An antibody Fv against acylphosphatase

The surface of acylphosphatase covered by this antibody consists mainly of a helix, a neighbouring strand and the loop that follows it, with charged side chains scattered among nonpolar ones. Every structure and every effect on binding described here is computed, not measured.

Target sequence: MPKLVSCDFEVFGKVQGVYFRKYTEKQATVLGLRGWCKNKSTGSVIGKIEGDETRVHQMMDWLKTTGSPKSNIVKAIFSEPKAIQDFSTRNFTIRR

Starting Fv: VH: QVQLVQSGAEVKKPGASVKVSCKAFGYDFLWNEMHWVRQAPGQGLEWVGWINWFNGKTNYAQKFQGRVTMTRDTSISTAYMELSRLRSDDTAVYYCARDNHITLGFDIWGQGTMVTVSS VL: DIQMTQSPSSVSASVGDRVTIACRASESVEFFLNWYQQRPGKAPQLLIYAAKKLQSGVPSRFSGSGSGTDFTLTINSLQPEDFATYYCQQVVSDPYTFGGGTKLEIK

A model of the two together, with the target as the first chain:
Amino acid sequence: MPKLVSCDFEVFGKVQGVYFRKYTEKQATVLGLRGWCKNKSTGSVIGKIEGDETRVHQMMDWLKTTGSPKSNIVKAIFSEPKAIQDFSTRNFTIRR
Amino acid sequence: QVQLVQSGAEVKKPGASVKVSCKAFGYDFLWNEMHWVRQAPGQGLEWVGWINWFNGKTNYAQKFQGRVTMTRDTSISTAYMELSRLRSDDTAVYYCARDNHITLGFDIWGQGTMVTVSS
Amino acid sequence: DIQMTQSPSSVSASVGDRVTIACRASESVEFFLNWYQQRPGKAPQLLIYAAKKLQSGVPSRFSGSGSGTDFTLTINSLQPEDFATYYCQQVVSDPYTFGGGTKLEIK
């Protein structure tokens, strides 16, 4: 029963300067997910989410439709989810 | 091999309903949305809506609200589009298409299902 | 709804020609713009995604350009199999509207 997956993401829109990364960290933590996110110089937010398959689906939905209160999400894209045996990190963090 | 296979052509009378099926093969479909697009004879492409395989959420173009219902059965890898209260201008080829969440392109299409509505 | 306007509606060309097809959005779609080819009697096939990235298996004679509201599909050195109808599509917001199509015919 492989339940842990890893998925990279990139979110486009008004997602910098609106606390998007902070809310992403909070949402991932609530869902028990690990990983990281950071601002990309081109204006998007990129990152990785790791955790239970069902919780990753929920996080993907949040990244596509919700985000932080002041954000305006245009689109989110995701890598092919892949099964993992171990987490790459202890928690969800904001980078740089 | 990755493909989408649709049910066969349908002939219906005005006021009836039609349910078109689309079976997914060769990929992990739970991570994608399934879109439906139609094309009246000699006309362009018209987006109908999507369904999320995992959670069953849908979104429909406004002109189809109240007449279209999209469902899926993950145990047989099959998505459905049902269109009710059919009119002659619903005559079209109906396609299912995978929304690739990496590219956001519709990169795999079903072969199409001709639905003809005539009295 | 975002309106997608293609021009021209049809074009006649010869094998070996260079053909350019335009697509204009009624509001910015950034780079969330796809191009499709549809041969007679067949389902559409994805050619270009993200305005200018080639889908796997698509010949390099196809290219896309533009961002925001104005986009172009270019076919260099037209081949017999390229005679088809071409559609642009925005995927920024529902409904994911298509352009009206451009029919490319042999001269």

The prefixes H: and L: mark the antibody's heavy and light chains, and target residues carry no prefix. Numbering is sequential along each chain.

In the starting model, the first two heavy-chain loops meet the helix, where H:Glu33 pairs with Lys64 and H:Lys57 with Asp61. The third follows the stretch from Lys75 to Glu80, and the light chain covers Phe12, Val74 and Lys75. Each variant is compared with the baseline, the best design up to that point.

The swap H:Asn32Tyr replaces an asparagine in CDR-H1 that has no stable contact with the target. Scoring places the variant above the baseline. The tyrosine only grazes Glu80, so its longer reach toward the target loop may help, although so light a contact is a thin explanation. The swap is carried forward.

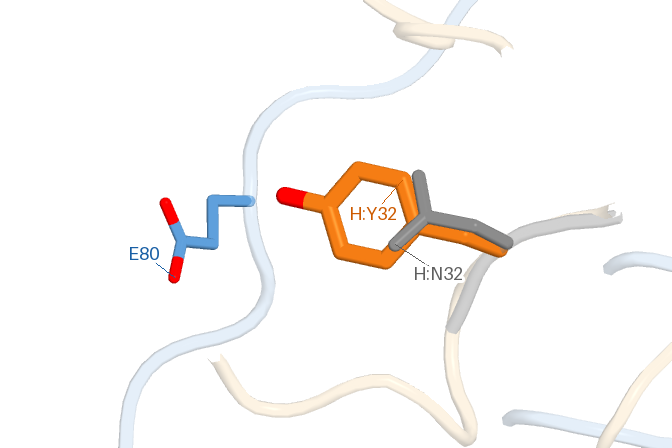
H:Asn32Tyr beside Glu80, with the old side chain in gray, the new one in orange and the target in blue. The close-ups each come from a single predicted structure, whose polar contacts are dashed; the text goes by what most predictions agree on, which may be fewer bonds.

L:Phe32Tyr adds a hydroxyl to a CDR-L1 ring that rests against Phe12, Val74 and Lys75. The variant is predicted to bind far more weakly than the baseline. It cannot be placed reliably on the target, so its contacts are unknown. Possibly this largely nonpolar site offers the hydroxyl neither room nor a partner.

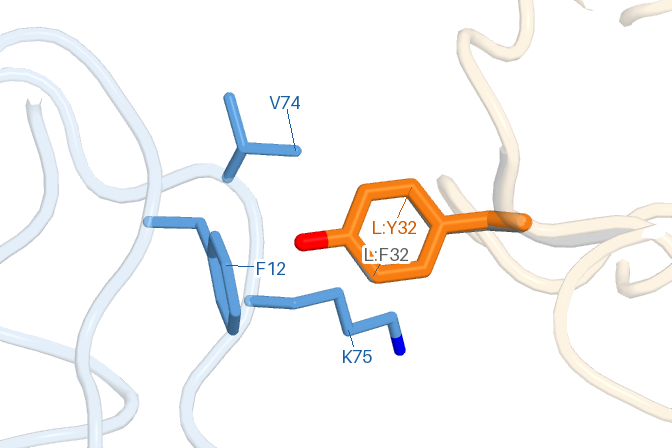
L:Phe32Tyr laid onto the baseline's pose, with Phe12, Val74 and Lys75.

H:Leu30Asn and H:Lys57Arg together change a CDR-H1 leucine that brushes His57 and the CDR-H2 lysine paired with Asp61. In the model, this variant performs worse than the baseline. Asparagine still brushes His57 and arginine keeps the salt bridge, while H:Trp31 gains a hydrogen bond to Glu53 and H:Phe54 reaches Gln58. These contacts do not explain the decline, and neither swap can be singled out.

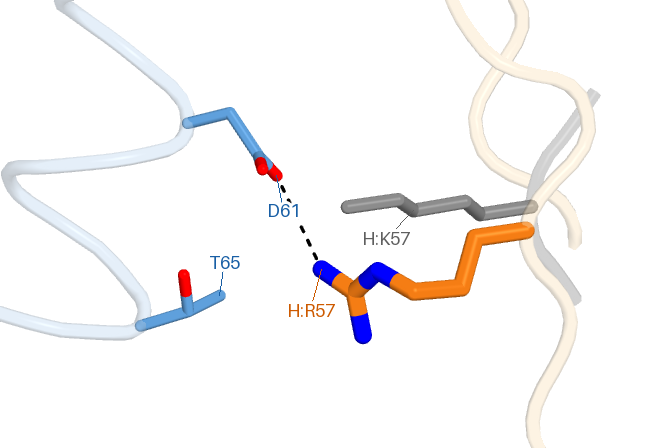
H:Lys57Arg with Asp61 and Thr65.

L:Tyr96Ala removes a CDR-L3 side chain that hydrogen-bonds to Lys75. Predicted affinity is about maintained, and the baseline keeps its tyrosine. Alanine makes no lasting contact, while H:Tyr32 gains a hydrogen bond to Glu80. Either that gain compensates, or the bond to Lys75 is worth little, as is common where water competes.

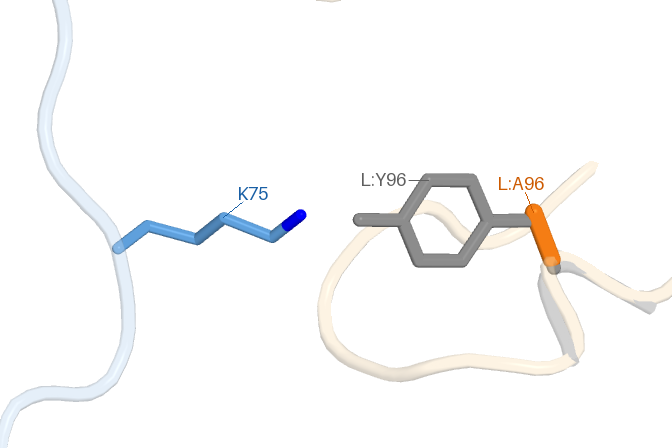
L:Tyr96Ala with Lys75.

H:Asp99Asn and H:His101Asn both lie in CDR-H3. The aspartate has no regular target partner, and the histidine shares a backbone hydrogen bond with Phe78. Scoring puts the pair above the baseline, and both are carried forward. H:Asn101 keeps the backbone bond and also lies against Phe78, while H:Asn99 stays clear of the target. A closer fit along the strand or the removal of a charge could be responsible, and this variant cannot separate the two.

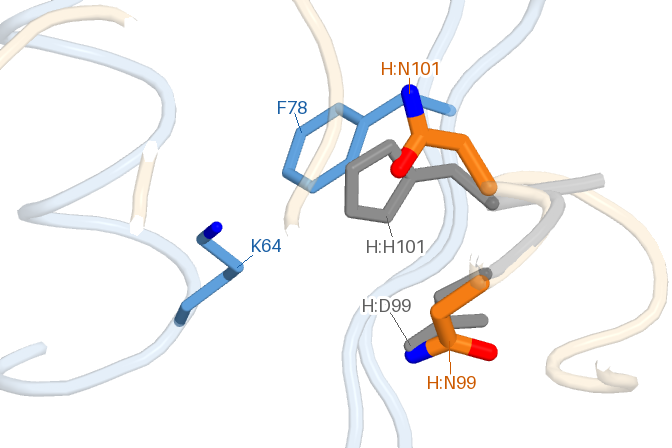
H:His101Asn and H:Asp99Asn with Lys64 and Phe78.

H:Trp31Phe shrinks the CDR-H1 ring that sits among Val5, Pro81 and the helix residues Glu53, Val56, His57 and Met60. The variant is expected to bind more weakly than the baseline. Phenylalanine retains Glu53, His57 and Pro81 but loses Val5, Val56 and Met60. The larger indole appears necessary to reach this hydrophobic part of the site.

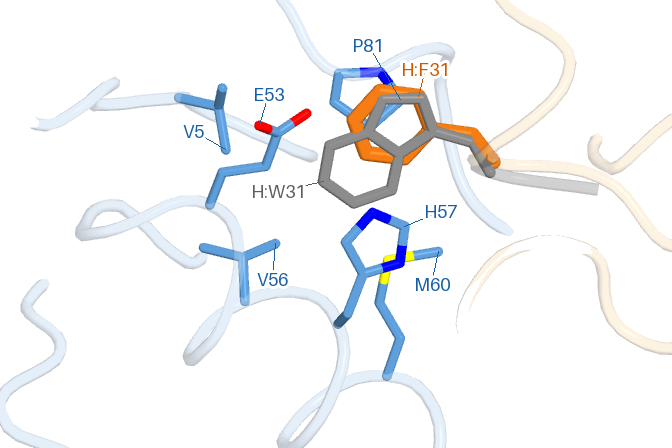
H:Trp31Phe among Val5, Glu53, Val56, His57, Met60 and Pro81.

L:Val92Gln and L:Ser93Trp enlarge neighbouring CDR-L3 residues, of which the valine grazes Val74 and Lys75 and the serine grazes Lys75. The modelled variant performs far worse than the baseline. Both new side chains settle against Val74, so the contacts give no evident reason. A bulky tryptophan might strain the loop, but its effect is not isolated.

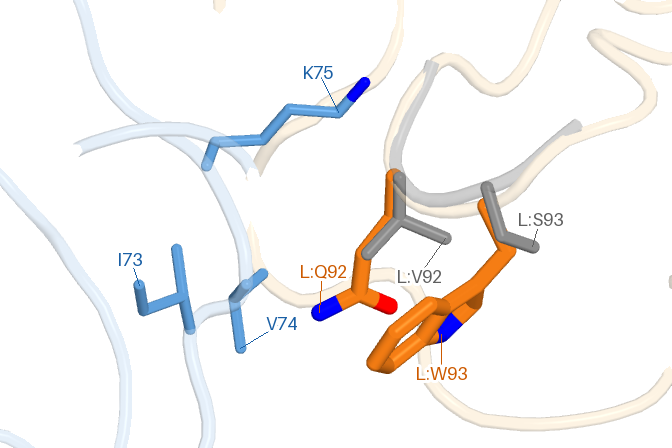
L:Val92Gln and L:Ser93Trp with Ile73, Val74 and Lys75.

H:Leu104Gln and L:Phe31Gly alter a CDR-H3 leucine lying across Lys75 and Ile77 and a CDR-L1 ring touching Phe12. Computed affinity falls sharply. Glutamine keeps both neighbours and adds a hydrogen bond to Lys75, whereas glycine loses Phe12. Elsewhere, H:Asp28 no longer sits near the like charge of Glu53. The loss of nonpolar surface at either position, or a more flexible CDR-L1, may outweigh these apparent gains.

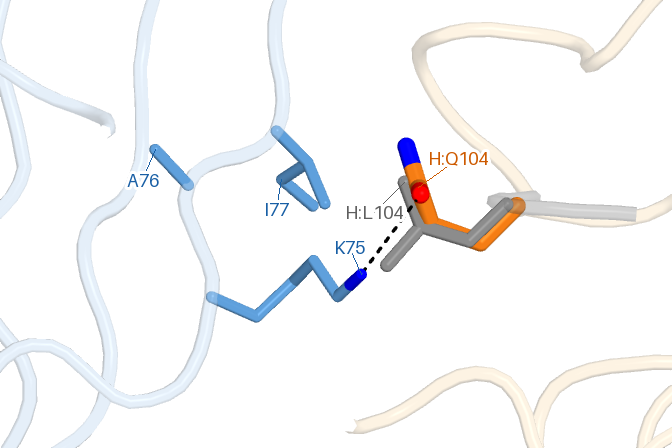
H:Leu104Gln with Lys75, Ala76 and Ile77.

L:Phe32Val puts a small branched side chain in place of the ring that meets Phe12, Val74 and Lys75. Scoring places it far below the baseline. Valine manages only a glancing contact with Lys75. L:Glu30 now meets Val74, H:Tyr32 bonds to Glu80 and H:Asp28 is no longer close to Glu53, but apparently none of this replaces the lost packing. Together with the tyrosine result, this suggests a site closely matched to phenylalanine.

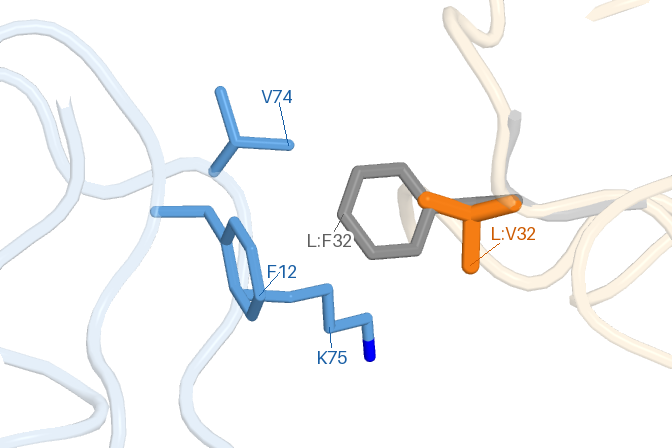
L:Phe32Val with Phe12, Val74 and Lys75.

H:Asn101His restores histidine while leaving H:Asn99 in place, replacing the asparagine that touches Phe78 and bonds to its backbone. The variant is predicted to bind more weakly than the baseline. Histidine still touches Phe78, but the backbone bond is absent, and H:Tyr32 bonds to Glu80. This isolates a benefit of asparagine at H:101. Since histidine makes the backbone bond in earlier designs, asparagine may simply accommodate it more readily.

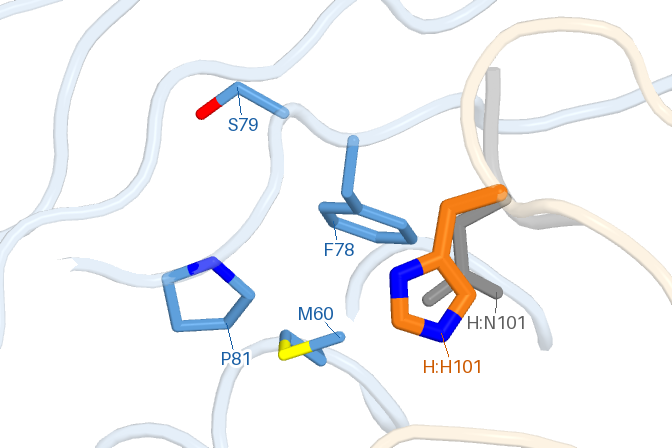
H:Asn101His with Met60, Phe78, Ser79 and Pro81.

H:Tyr32Trp enlarges the CDR-H1 ring that lightly touches Glu80. Against the target, the variant performs worse than the baseline in the model. Tryptophan lies more fully against Glu80, so contact alone does not explain the result. Tyrosine may offer a better balance of reach and polarity beside a carboxylate than either asparagine or tryptophan.

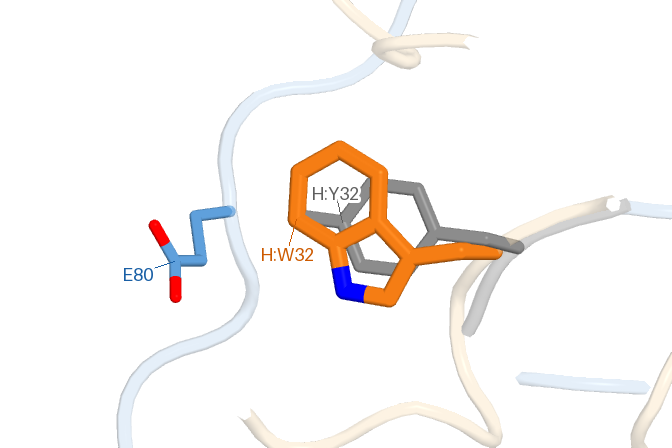
H:Tyr32Trp with Glu80.

H:Leu30Phe introduces a ring where leucine just reaches His57 on the helix. Predicted affinity decreases. The new residue rests on His57 and hydrogen-bonds to it through its own backbone, and H:Phe54 picks up Gln58. These additions leave the decline unexplained.

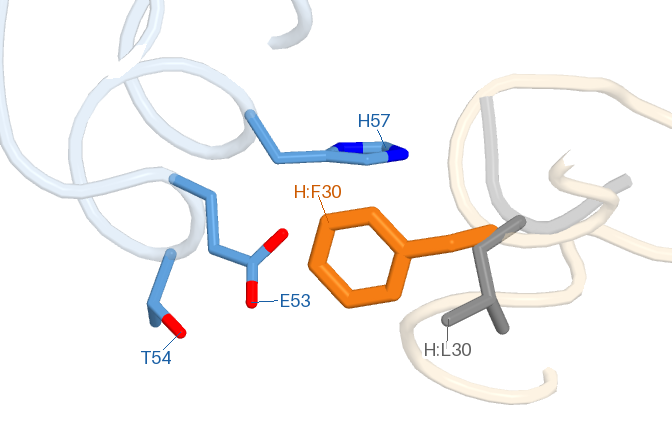
H:Leu30Phe with Glu53, Thr54 and His57.

H:Phe54Tyr and L:Phe31Met change the CDR-H2 ring against Thr54 and His57 and the CDR-L1 ring against Phe12. Variant and baseline are expected to bind about equally, and neither swap is kept. Tyrosine stays on His57 and hydrogen-bonds to Thr54, while methionine preserves the contact with Phe12. Each seems an adequate substitute, although opposing effects could cancel.

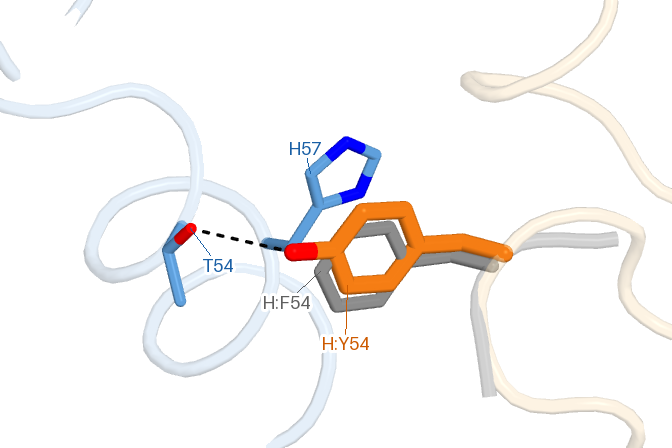
H:Phe54Tyr with Thr54 and His57.

L:Val92Lys places a long, charged side chain where valine skims Val74 and Lys75. The modelled variant performs better than the baseline, and the swap is carried forward. Lysine lies against Val74 and forms no salt bridge with the target, so its methylene chain may supply useful packing. Glutamine also reaches Val74 in the much poorer double variant, which casts suspicion on L:Ser93Trp there without proving it responsible.

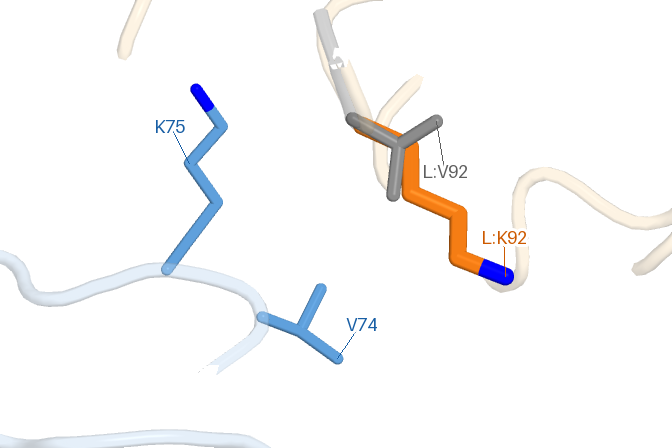
L:Val92Lys with Val74 and Lys75.

H:Leu104His sets a polar ring in place of the leucine covering Lys75 and Ile77. Computed affinity decreases. Histidine keeps Lys75 and bonds to the backbone of Ala76 but gives up Ile77. The salt bridge from H:Glu33 to Lys64 also disappears, as does the packing of L:Phe32 on Val74 and L:Tyr96 on Lys75. A poor fit here seems to unsettle both chains.

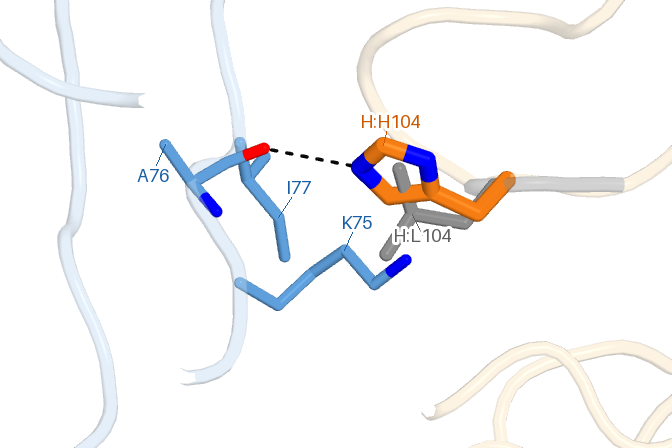
H:Leu104His with Lys75, Ala76 and Ile77.

L:Phe31Pro exchanges the ring touching Phe12 for a residue that constrains the backbone. Scoring places it about level with the baseline, which stays unchanged. Proline has no persistent target contact, so this position's packing on Phe12 appears dispensable. Losing that contact is therefore unlikely, by itself, to explain the earlier glycine-containing variant.

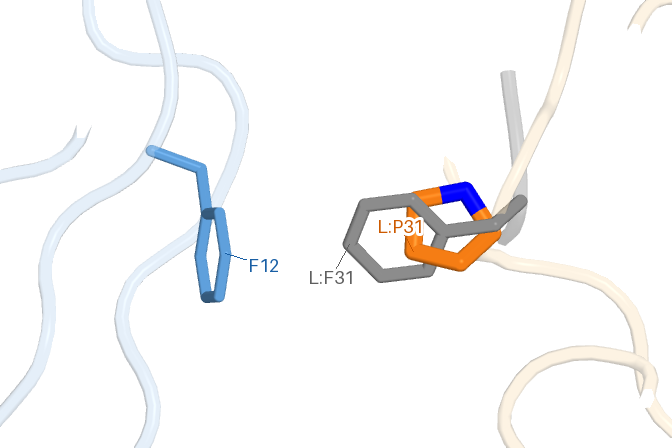
L:Phe31Pro with Phe12.

H:Ile102Val and H:Leu104Gln modify CDR-H3, where the isoleucine meets Ser79 and the leucine meets Lys75 and Ile77. The variant is predicted to bind more weakly than the baseline. Valine retains Ser79, but glutamine holds only Lys75, and L:Tyr96 loses its packing against that lysine. The swaps are not separated, yet every variant that makes H:104 polar fares worse, which suggests a preference for a nonpolar side chain.

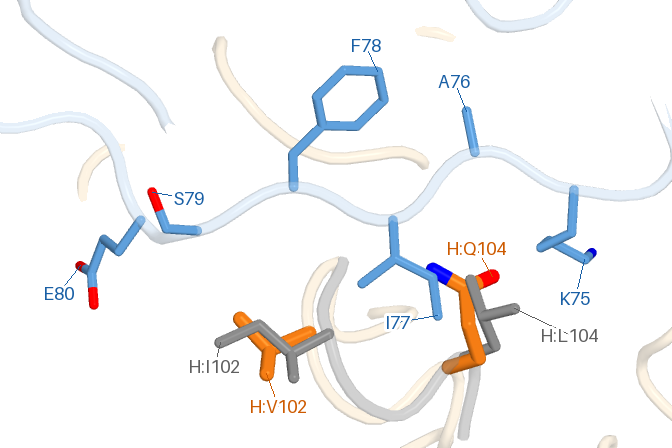
H:Leu104Gln and H:Ile102Val beside the target stretch from Lys75 to Glu80.

The best design of the series carries H:Asn32Tyr, H:Asp99Asn, H:His101Asn and L:Val92Lys. It ranks far above the start in the predictions, and its interface is modelled with confidence.

Final Fv: VH: QVQLVQSGAEVKKPGASVKVSCKAFGYDFLWYEMHWVRQAPGQGLEWVGWINWFNGKTNYAQKFQGRVTMTRDTSISTAYMELSRLRSDDTAVYYCARNNNITLGFDIWGQGTMVTVSS VL: DIQMTQSPSSVSASVGDRVTIACRASESVEFFLNWYQQRPGKAPQLLIYAAKKLQSGVPSRFSGSGSGTDFTLTINSLQPEDFATYYCQQVKSDPYTFGGGTKLEIK

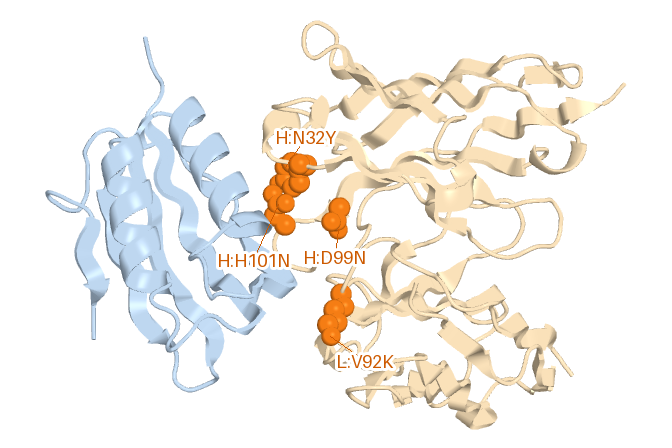
The final complex, with the target in pale blue, the antibody in pale orange and side chains that differ from the start as orange spheres.

For this target, the predictions favor closely fitted nonpolar side chains at three positions: tryptophan at H:31 reaching Val5, Val56 and Met60, phenylalanine at L:32 against Phe12, Val74 and Lys75, and leucine at H:104 across Lys75 and Ile77. Around these they favor asparagine at H:101, with its backbone bonded to Phe78, tyrosine at H:32, which hydrogen-bonds to Glu80 in the final model, and lysine at L:92 beside Val74. The salt bridges from H:Glu33 to Lys64 and H:Lys57 to Asp61 remain, though neither is tested alone. L:31, L:96 and probably H:54 allow some latitude.

The predictions disfavor a smaller ring at H:31, a hydroxyl or a small side chain at L:32, polar residues at H:104, and extra bulk in the form of phenylalanine at H:30 or tryptophan at H:32. An added contact or hydrogen bond often accompanies a poorer result, so what they favor above all is preserving the fit of the nonpolar anchors.